Biochemist: How does a nanobody grip a surface where lysines and aspartates sit among small hydrophobic patches, spread over strands and loops? The site belongs to the large ribosomal subunit protein uL24 from Betaproteobacteria.

The target is: MNKIRTGDEVIVLTGIDKGKIGRVLARVDDSYLVVDGVSQVLRHERPDPHREKEGGIHSKTMPIHQSNVAIFNAGTGKADKVKIRILESGQRVRAYKSTGEEIARSEQ

The starting nanobody, numbered sequentially like the target, is: QVQLVESGGGSVQAGGSLRLSCAASGSTFSIIIMGWYRQAPGKQRELVAAITNHGQTKYADFVKGRFTISRDNAKNTVYLQMNSLKPEDTAVYYCKAVSLFGSSPDSEYDYWGQGTQVTVSS

Here is the predicted structure of the unmutated complex.
Amino acid sequence: MNKIRTGDEVIVLTGIDKGKIGRVLARVDDSYLVVDGVSQVLRHERPDPHREKEGGIHSKTMPIHQSNVAIFNAGTGKADKVKIRILESGQRVRAYKSTGEEIARSEQ
Amino acid sequence: QVQLVESGGGSVQAGGSLRLSCAASGSTFSIIIMGWYRQAPGKQRELVAAITNHGQTKYADFVKGRFTISRDNAKNTVYLQMNSLKPEDTAVYYCKAVSLFGSSPDSEYDYWGQGTQVTVSS
Repeated sequence: MNKIRTGDEVIVLTGIDKGKIGRVLARVDDSYLVVDGVSQVLRHERPDPHREKEGGIHSKTMPIHQSNVAIFNAGTGKADKVKIRILESGQRVRAYKSTGEEIARSEQ
Repeated sequence: QVQLVESGGGSVQAGGSLRLSCAASGSTFSIIIMGWYRQAPGKQRELVAAITNHGQTKYADFVKGRFTISRDNAKNTVYLQMNSLKPEDTAVYYCKAVSLFGSSPDSEYDYWGQGTQVTVSS
């Protein structure tokens, strides 16, 4: 079960983006996530008049390893961990470890 | 290892404005989030606003639009500009800093200021 899912708000724990918060836009694989506004690199692109491309410096969002992010708990205002909570119905849900509150699904 | 000094609290009539300041000193390099919380008598302490070391801001729904959090990185100071104040905003306002010394949530440390009273009279 992936503890970090698309739509989650996460905070970066390491590197030049340490402290940045963003939403998970996509999961690339079991280890890598694309996080909005995080791990952006600048590329020098050459002009290409055949494609109406002026060239210059552009921002590209690169995947980040999930070990470098943590779920962000807006209620506590800091990073947290995800735990699995079993409801009385037997349903398994993700919860913030620090508060026990269920992590809301972005869609339902 | 982080000391927080708050200022700017006081009394104001409804509709008025106040600007809170919180200066951090000590081991400030590790601070990734600073913010403001408030606690009214008989209520739980609640987030008002937060700002990351990258300038991203978060606001509680109840204060969105009236308050603005900002940061002066050179002074390690955060500000809360509070406009259109209501009697319901009366509370002790606490500055908080979150430091991250490692690469895990277990390496987070919270530092709190002593609080500053904001009183809004009708």

Structural biologist: The structures and binding outcomes are all predictions, with no affinity measurements behind them. Each design adds one substitution to the best design so far, and only improvements are kept.

Biochemist: The binder's Ile33, in CDR1, rests against the target's Ile11. Will the target be bound less tightly after I33Q?

Structural biologist: Yes, far less tightly, the predictions say. No reliable binding pose emerges. A polar amide is probably a poor partner for a hydrophobic patch.

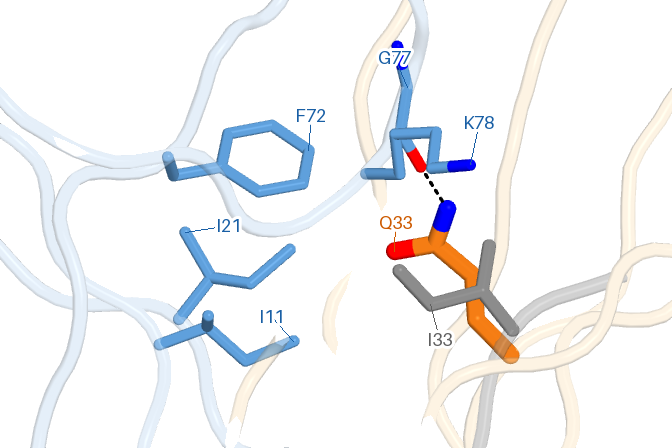
I33Q near the target's Ile11, Ile21 and Phe72, with the old side chain gray, the new one orange and target residues blue. These views use one predicted model apiece and draw its polar contacts as dashes; only those that persist from model to model count as bonds in the text.

Biochemist: In CDR2, Thr52 leans on the target's Ile21. Can the T52N variant out-bind the starting design?

Structural biologist: Yes, it is predicted to, and T52N is kept. Asn52 hydrogen-bonds to the backbone of the target's Gly19, and the binder's His54 gains a bond to the Asp17 backbone. These apparently outweigh the losses, which include Ile33's contact with the target's Ile11 and Lys58's salt bridge to the target's Glu9.

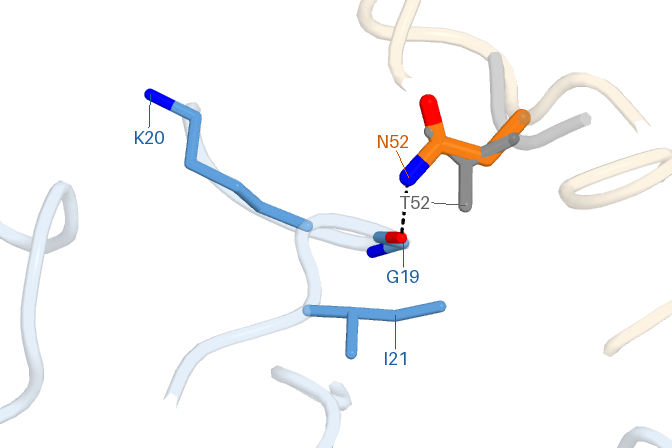
T52N beside the target's Gly19, Lys20 and Ile21.

Biochemist: Asp106, in CDR3, forms a salt bridge with the target's Lys81. True or false: with D106T, the binder no longer binds as well as the best design so far.

Structural biologist: True; predicted binding is much weaker, and the complex has no dependable model. Threonine is uncharged, so losing the ion pair is a plausible cause.

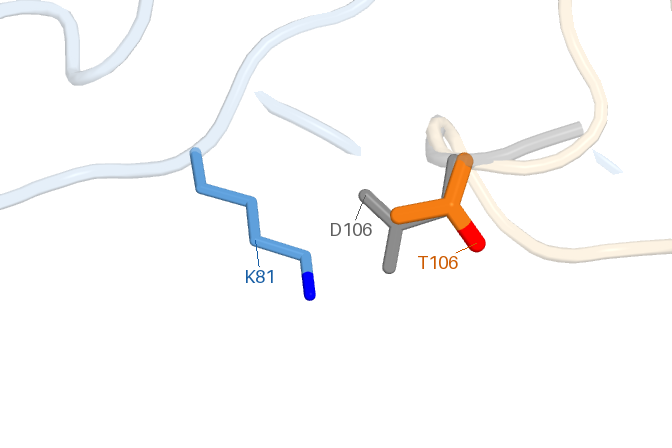
D106T and the target's Lys81.

Biochemist: Glu108, also in CDR3, lies against the target's Lys78 and Ala79 and hydrogen-bonds to the Ala79 backbone. With E108F, is binding tightened or loosened?

Structural biologist: Greatly loosened, by the look of the prediction, which leaves the binder's placement uncertain. A phenyl ring adds bulk and cannot make that hydrogen bond, and either could matter.

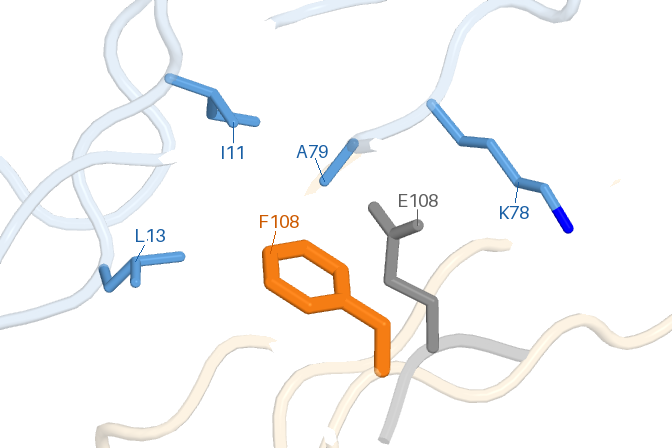
E108F among the target's Ile11, Leu13, Lys78 and Ala79.

Biochemist: CDR3's Leu100 touches the target's Leu13 and Lys18, and its backbone hydrogen-bonds to Lys18. Following L100W, how does the binder compare with the best design so far?

Structural biologist: It is predicted to bind worse. Trp100 reaches the target's Ile11 as well, but the backbone bond disappears, and the binder's Ile33 and Pro105 lose contacts. Despite new salt bridges elsewhere, the large ring seems to unsettle the fit.

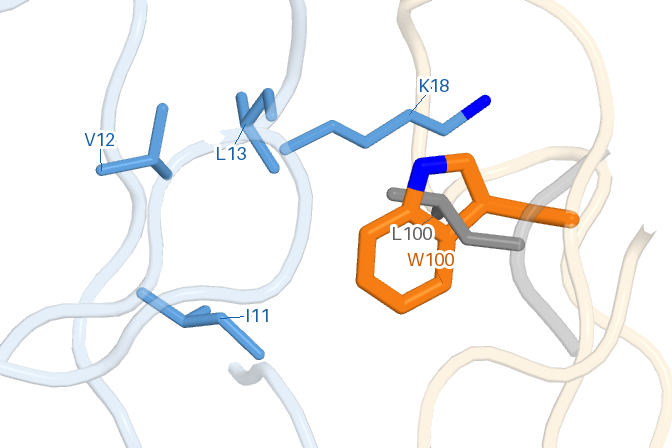
L100W with the target's Ile11, Leu13 and Lys18.

Biochemist: Lys96, at the base of CDR3, hydrogen-bonds to the backbone of the target's Thr76. Will the target be bound less tightly after K96R?

Structural biologist: No, more tightly in the model, so K96R joins T52N. Arg96 keeps the bond, although its charge sits near the target's positive Lys78. Its longer reach and extra hydrogen-bond donors may serve the backbone carbonyl better.

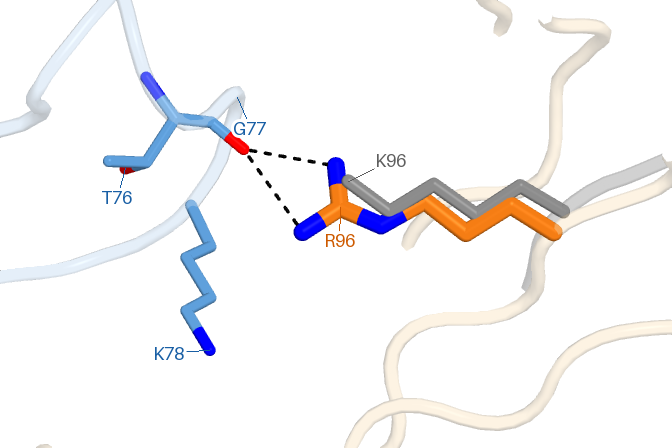
K96R beside the target's Thr76, Gly77 and Lys78.

Biochemist: Back to Glu108, on the target's Lys78 and Ala79. Can the E108Q variant out-bind the best design so far?

Structural biologist: Yes, computationally it can, and E108Q is carried forward too. Gln108 makes the same contacts, including the bond to the Ala79 backbone, so these don't explain the gain. Perhaps a neutral amide costs less to strip of water than a carboxylate.

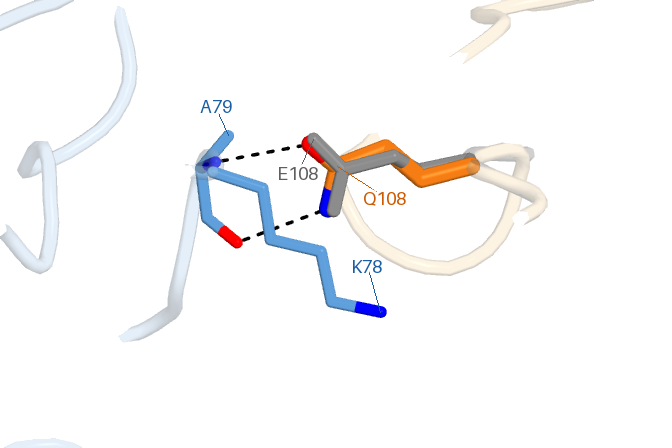
E108Q against the target's Lys78 and Ala79.

Biochemist: Ser103, in CDR3, only grazes the target's Leu13 and Thr14. True or false: with S103G, the binder no longer binds as well.

Structural biologist: False; it is expected to bind about as well, so serine stays. Gly103 brushes the same residues and the target's Ser67, suggesting that the hydroxyl contributes little.

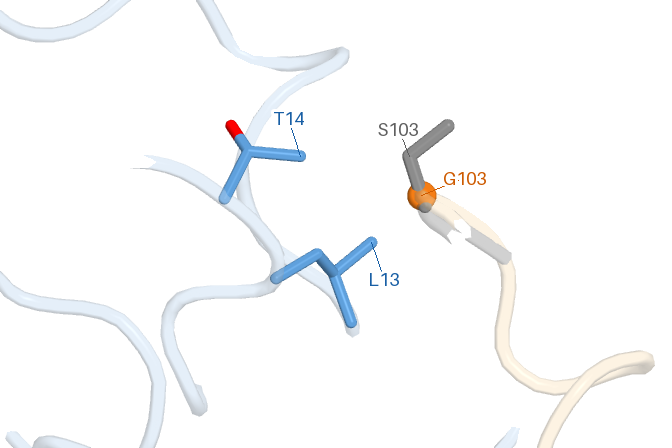
S103G near the target's Leu13 and Thr14.

Biochemist: Gln108 now holds the bond to the target's Ala79 backbone and touches Lys78. With Q108W, is binding tightened or loosened?

Structural biologist: Loosened, going by the model. Trp108 lies on the target's Ile11, Leu13 and Ala79 but forms no such bond, and the binder's His54 and Leu100 lose hydrogen bonds while Gly102 gains one. Extra hydrophobic contact apparently doesn't repay the disruption.

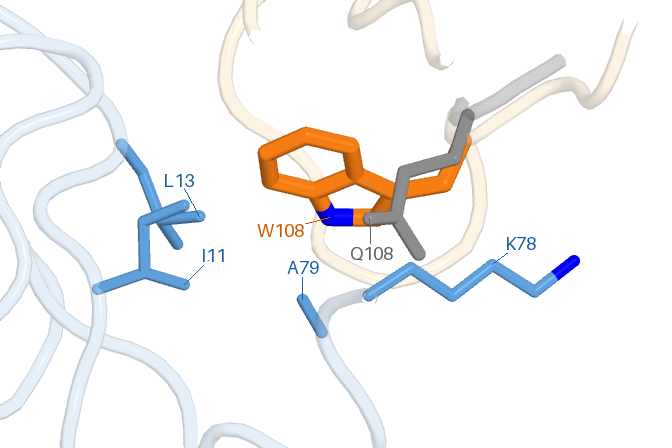
Q108W among the target's Ile11, Leu13, Lys78 and Ala79.

Biochemist: Pro105, in CDR3, sits against the target's Ala70, Ala79, Asp80 and Lys81. Following P105L, how does the binder compare?

Structural biologist: Its predicted binding is comparable, so proline remains. Leu105 keeps those contacts and adds the target's Leu13, and the binder's Gly102 gains a backbone bond to Lys18. The Asp106 salt bridge is lost, however, and the changes may cancel.

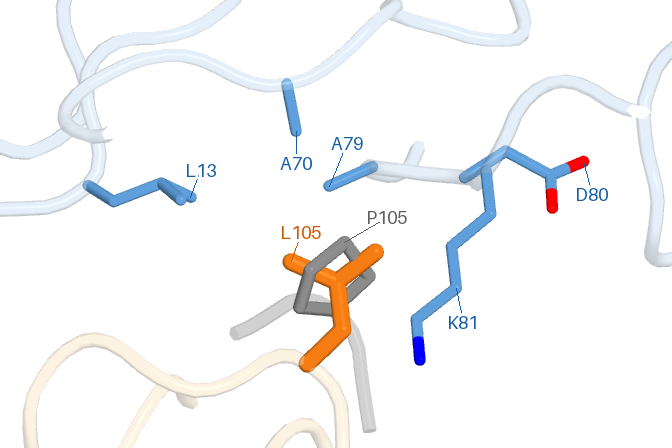
P105L with the target's Leu13, Ala70, Ala79, Asp80 and Lys81.

Biochemist: Asn52 hydrogen-bonds to the backbone of the target's Gly19. Will the target be bound less tightly after N52R?

Structural biologist: Yes, far less tightly, as computed. Arg52 rests on the target's Ile21 without that bond. The binder's His54 loses its hold on Asp17 and Gly19, and Ile33 comes off Phe72. Arginine is probably too long for this spot.

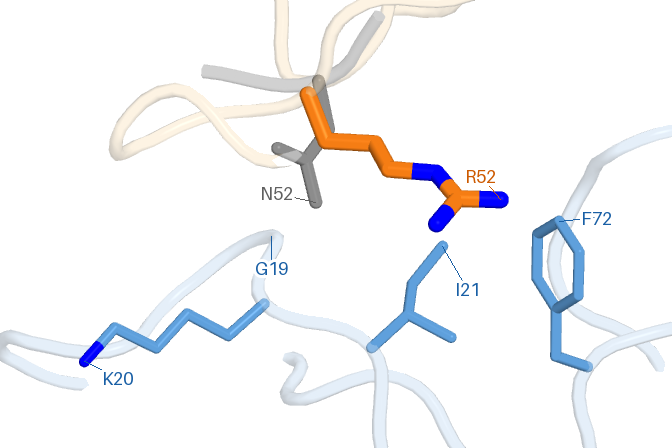
N52R near the target's Gly19, Lys20, Ile21 and Phe72.

Biochemist: Leu100 still lies on the target's Leu13 and Lys18. Can the L100N variant out-bind the best design so far?

Structural biologist: No, it is predicted to fall far short, with no trustworthy pose. Asparagine is close to leucine in size but polar. Together with the tryptophan result, that suggests a need for a medium-sized hydrophobic side chain.

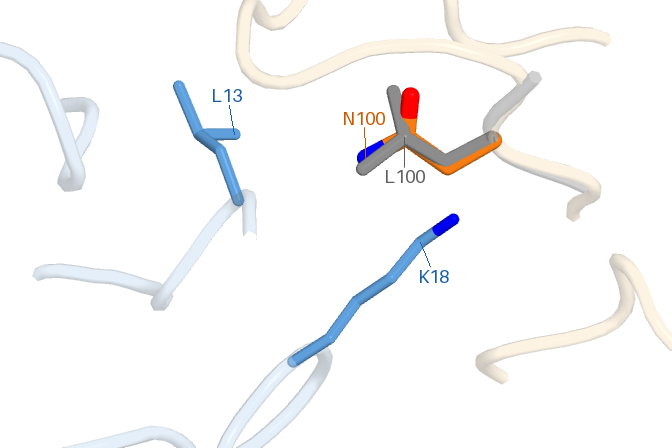
L100N, laid onto the earlier design's pose, beside the target's Leu13 and Lys18.

Biochemist: Val98, in CDR3, contacts the target's Lys78. True or false: with V98I, the binder no longer binds as well.

Structural biologist: False; modelled binding is about the same, and valine is retained. Ile98 also rests on Lys78, and its extra carbon seems to find nothing new.

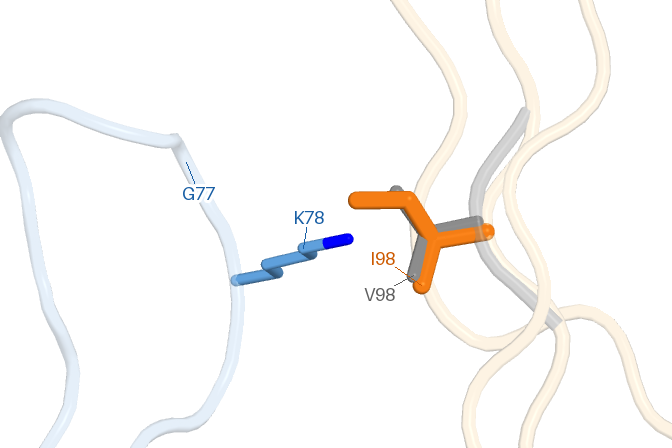
V98I next to the target's Gly77 and Lys78.

Biochemist: Consider Gln108 again, bonded to the target's Ala79 backbone. With Q108I, is binding tightened or loosened?

Structural biologist: Sharply loosened, the prediction suggests, and no convincing complex forms. Isoleucine is much smaller than the aromatic residues but likewise lacks the amide, which points to more than bulk as the problem.

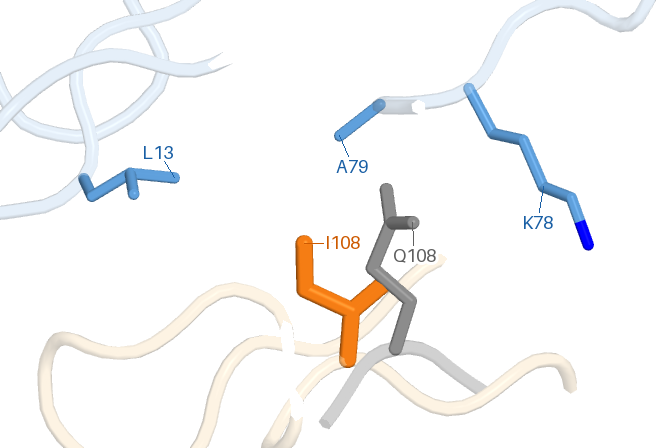
Q108I with the target's Leu13, Lys78 and Ala79.

Biochemist: Gln56, in CDR2, touches the target's Ile21 and hydrogen-bonds to its backbone. Following Q56F, how does the binder compare?

Structural biologist: It is expected to bind worse. Phe56 hardly reaches Ile21, and the binder's His54 loses its bond to Asp17. The ring seems to give up a hydrogen bond without gaining useful packing.

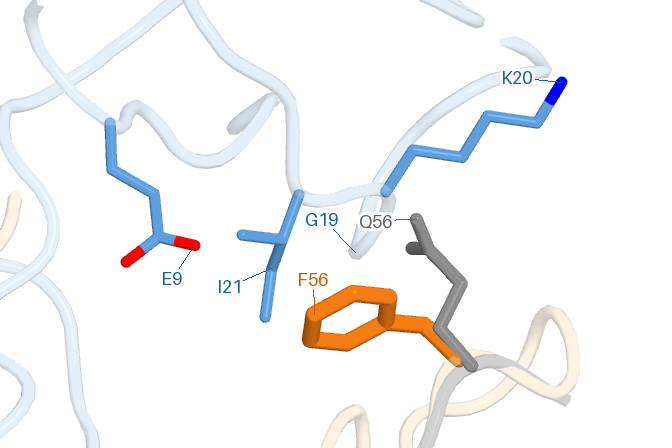
Q56F near the target's Glu9, Lys20 and Ile21.

Biochemist: Asp106 pairs with the target's Lys81. Will the target be bound less tightly after D106E?

Structural biologist: No, about equally tightly in the prediction, so aspartate stays. Glu106 preserves the salt bridge and also lies against Lys81. Given the threonine result, charge appears to matter more than length.

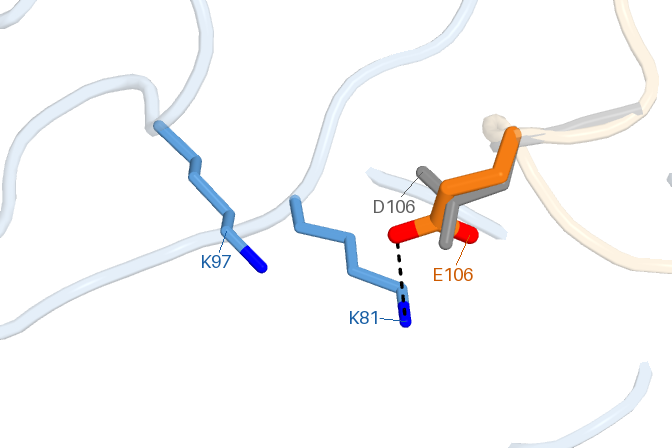
D106E with the target's Lys81 and Lys97.

Biochemist: Arg96 bonds to the target's Thr76 backbone, close to Lys78. Can the R96H variant out-bind the best design so far?

Structural biologist: No, its computed binding falls well short. His96 only skims Thr76, and a new contact between the binder's Lys58 and the target's Phe72 doesn't compensate. Histidine is probably too short for the bond that lysine and arginine both make.

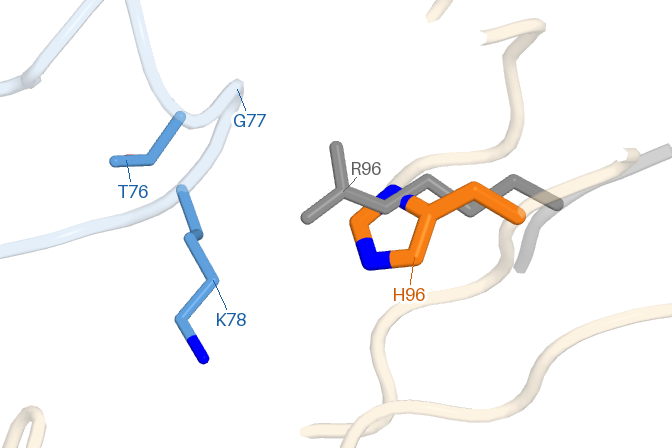
R96H beside the target's Thr76, Gly77 and Lys78.

Biochemist: Pro105 covers the target's Ala70 and Ala79 through Lys81. True or false: with P105I, the binder no longer binds as well.

Structural biologist: False; it is predicted to bind much the same, and proline stays. Ile105 loses Ala70 but keeps the rest, while the binder's Gly102 gains a backbone bond to Lys18 and Ser103 settles on Thr14. Proline's ring seems dispensable when another aliphatic group replaces it.

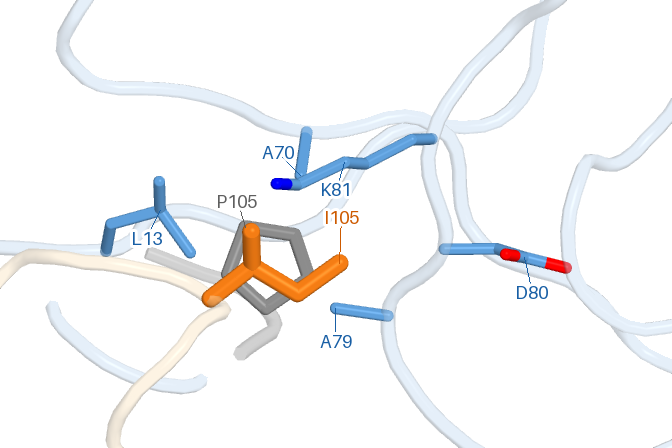
P105I among the target's Leu13, Ala70, Ala79, Asp80 and Lys81.

Biochemist: Gln108 lies along the target's Lys78 and bonds to Ala79. With Q108T, is binding tightened or loosened?

Structural biologist: Loosened, to judge from the model. Thr108 makes only glancing contact with both, and the hydrogen bond is gone. Polarity apparently isn't enough without reach.

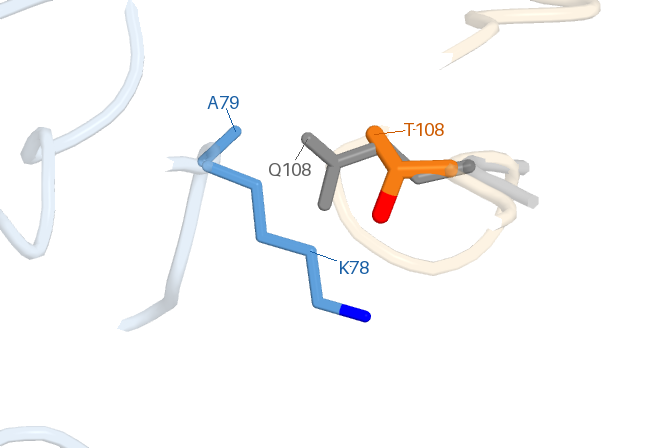
Q108T near the target's Lys78 and Ala79.

Biochemist: Which design comes out best overall?

Structural biologist: The one carrying T52N, K96R and E108Q. It is predicted to bind far better than the starting nanobody, with a confidently modelled interface.

Its sequence is: QVQLVESGGGSVQAGGSLRLSCAASGSTFSIIIMGWYRQAPGKQRELVAAINNHGQTKYADFVKGRFTISRDNAKNTVYLQMNSLKPEDTAVYYCRAVSLFGSSPDSQYDYWGQGTQVTVSS

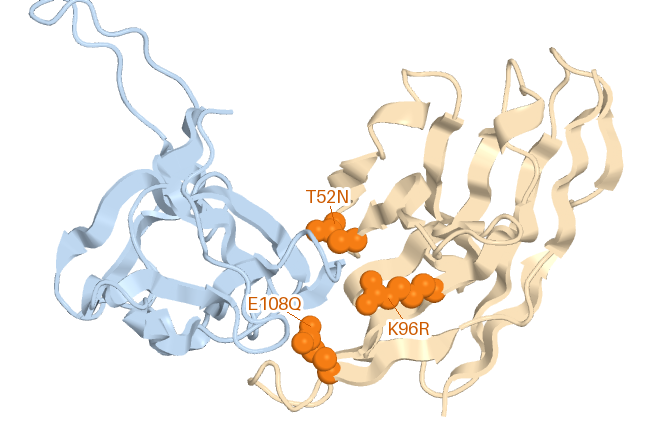
The whole final complex, with the target pale blue, the binder pale orange and the side chains that differ from the start as orange spheres.

Biochemist: So what does this target want from a binder?

Structural biologist: The predictions favor polar side chains of the right length to meet its exposed backbone. In CDR2, the binder's Asn52, Asn53, His54 and Gln56 bond along the target's Asp17 to Ile21. In CDR3, long Arg96 reaches the target's Thr76, and neutral, unbranched Gln108 reaches Ala79.

They also favor moderate hydrophobic groups, with the binder's Ile33 on the target's Phe72 and Leu100 on Leu13 and Lys18, and an acid at binder position 106 facing Lys81. The binder's Asp110 pairs with Lys78, though it is never varied. Positions 98, 103 and 105 tolerate the modest changes tried.

Avoid polar replacements at binder positions 33 and 100, aromatic rings at 56, 100 and 108, a long arginine at 52, threonine at 106, and side chains at 96 or 108 that cannot bond to the target's backbone.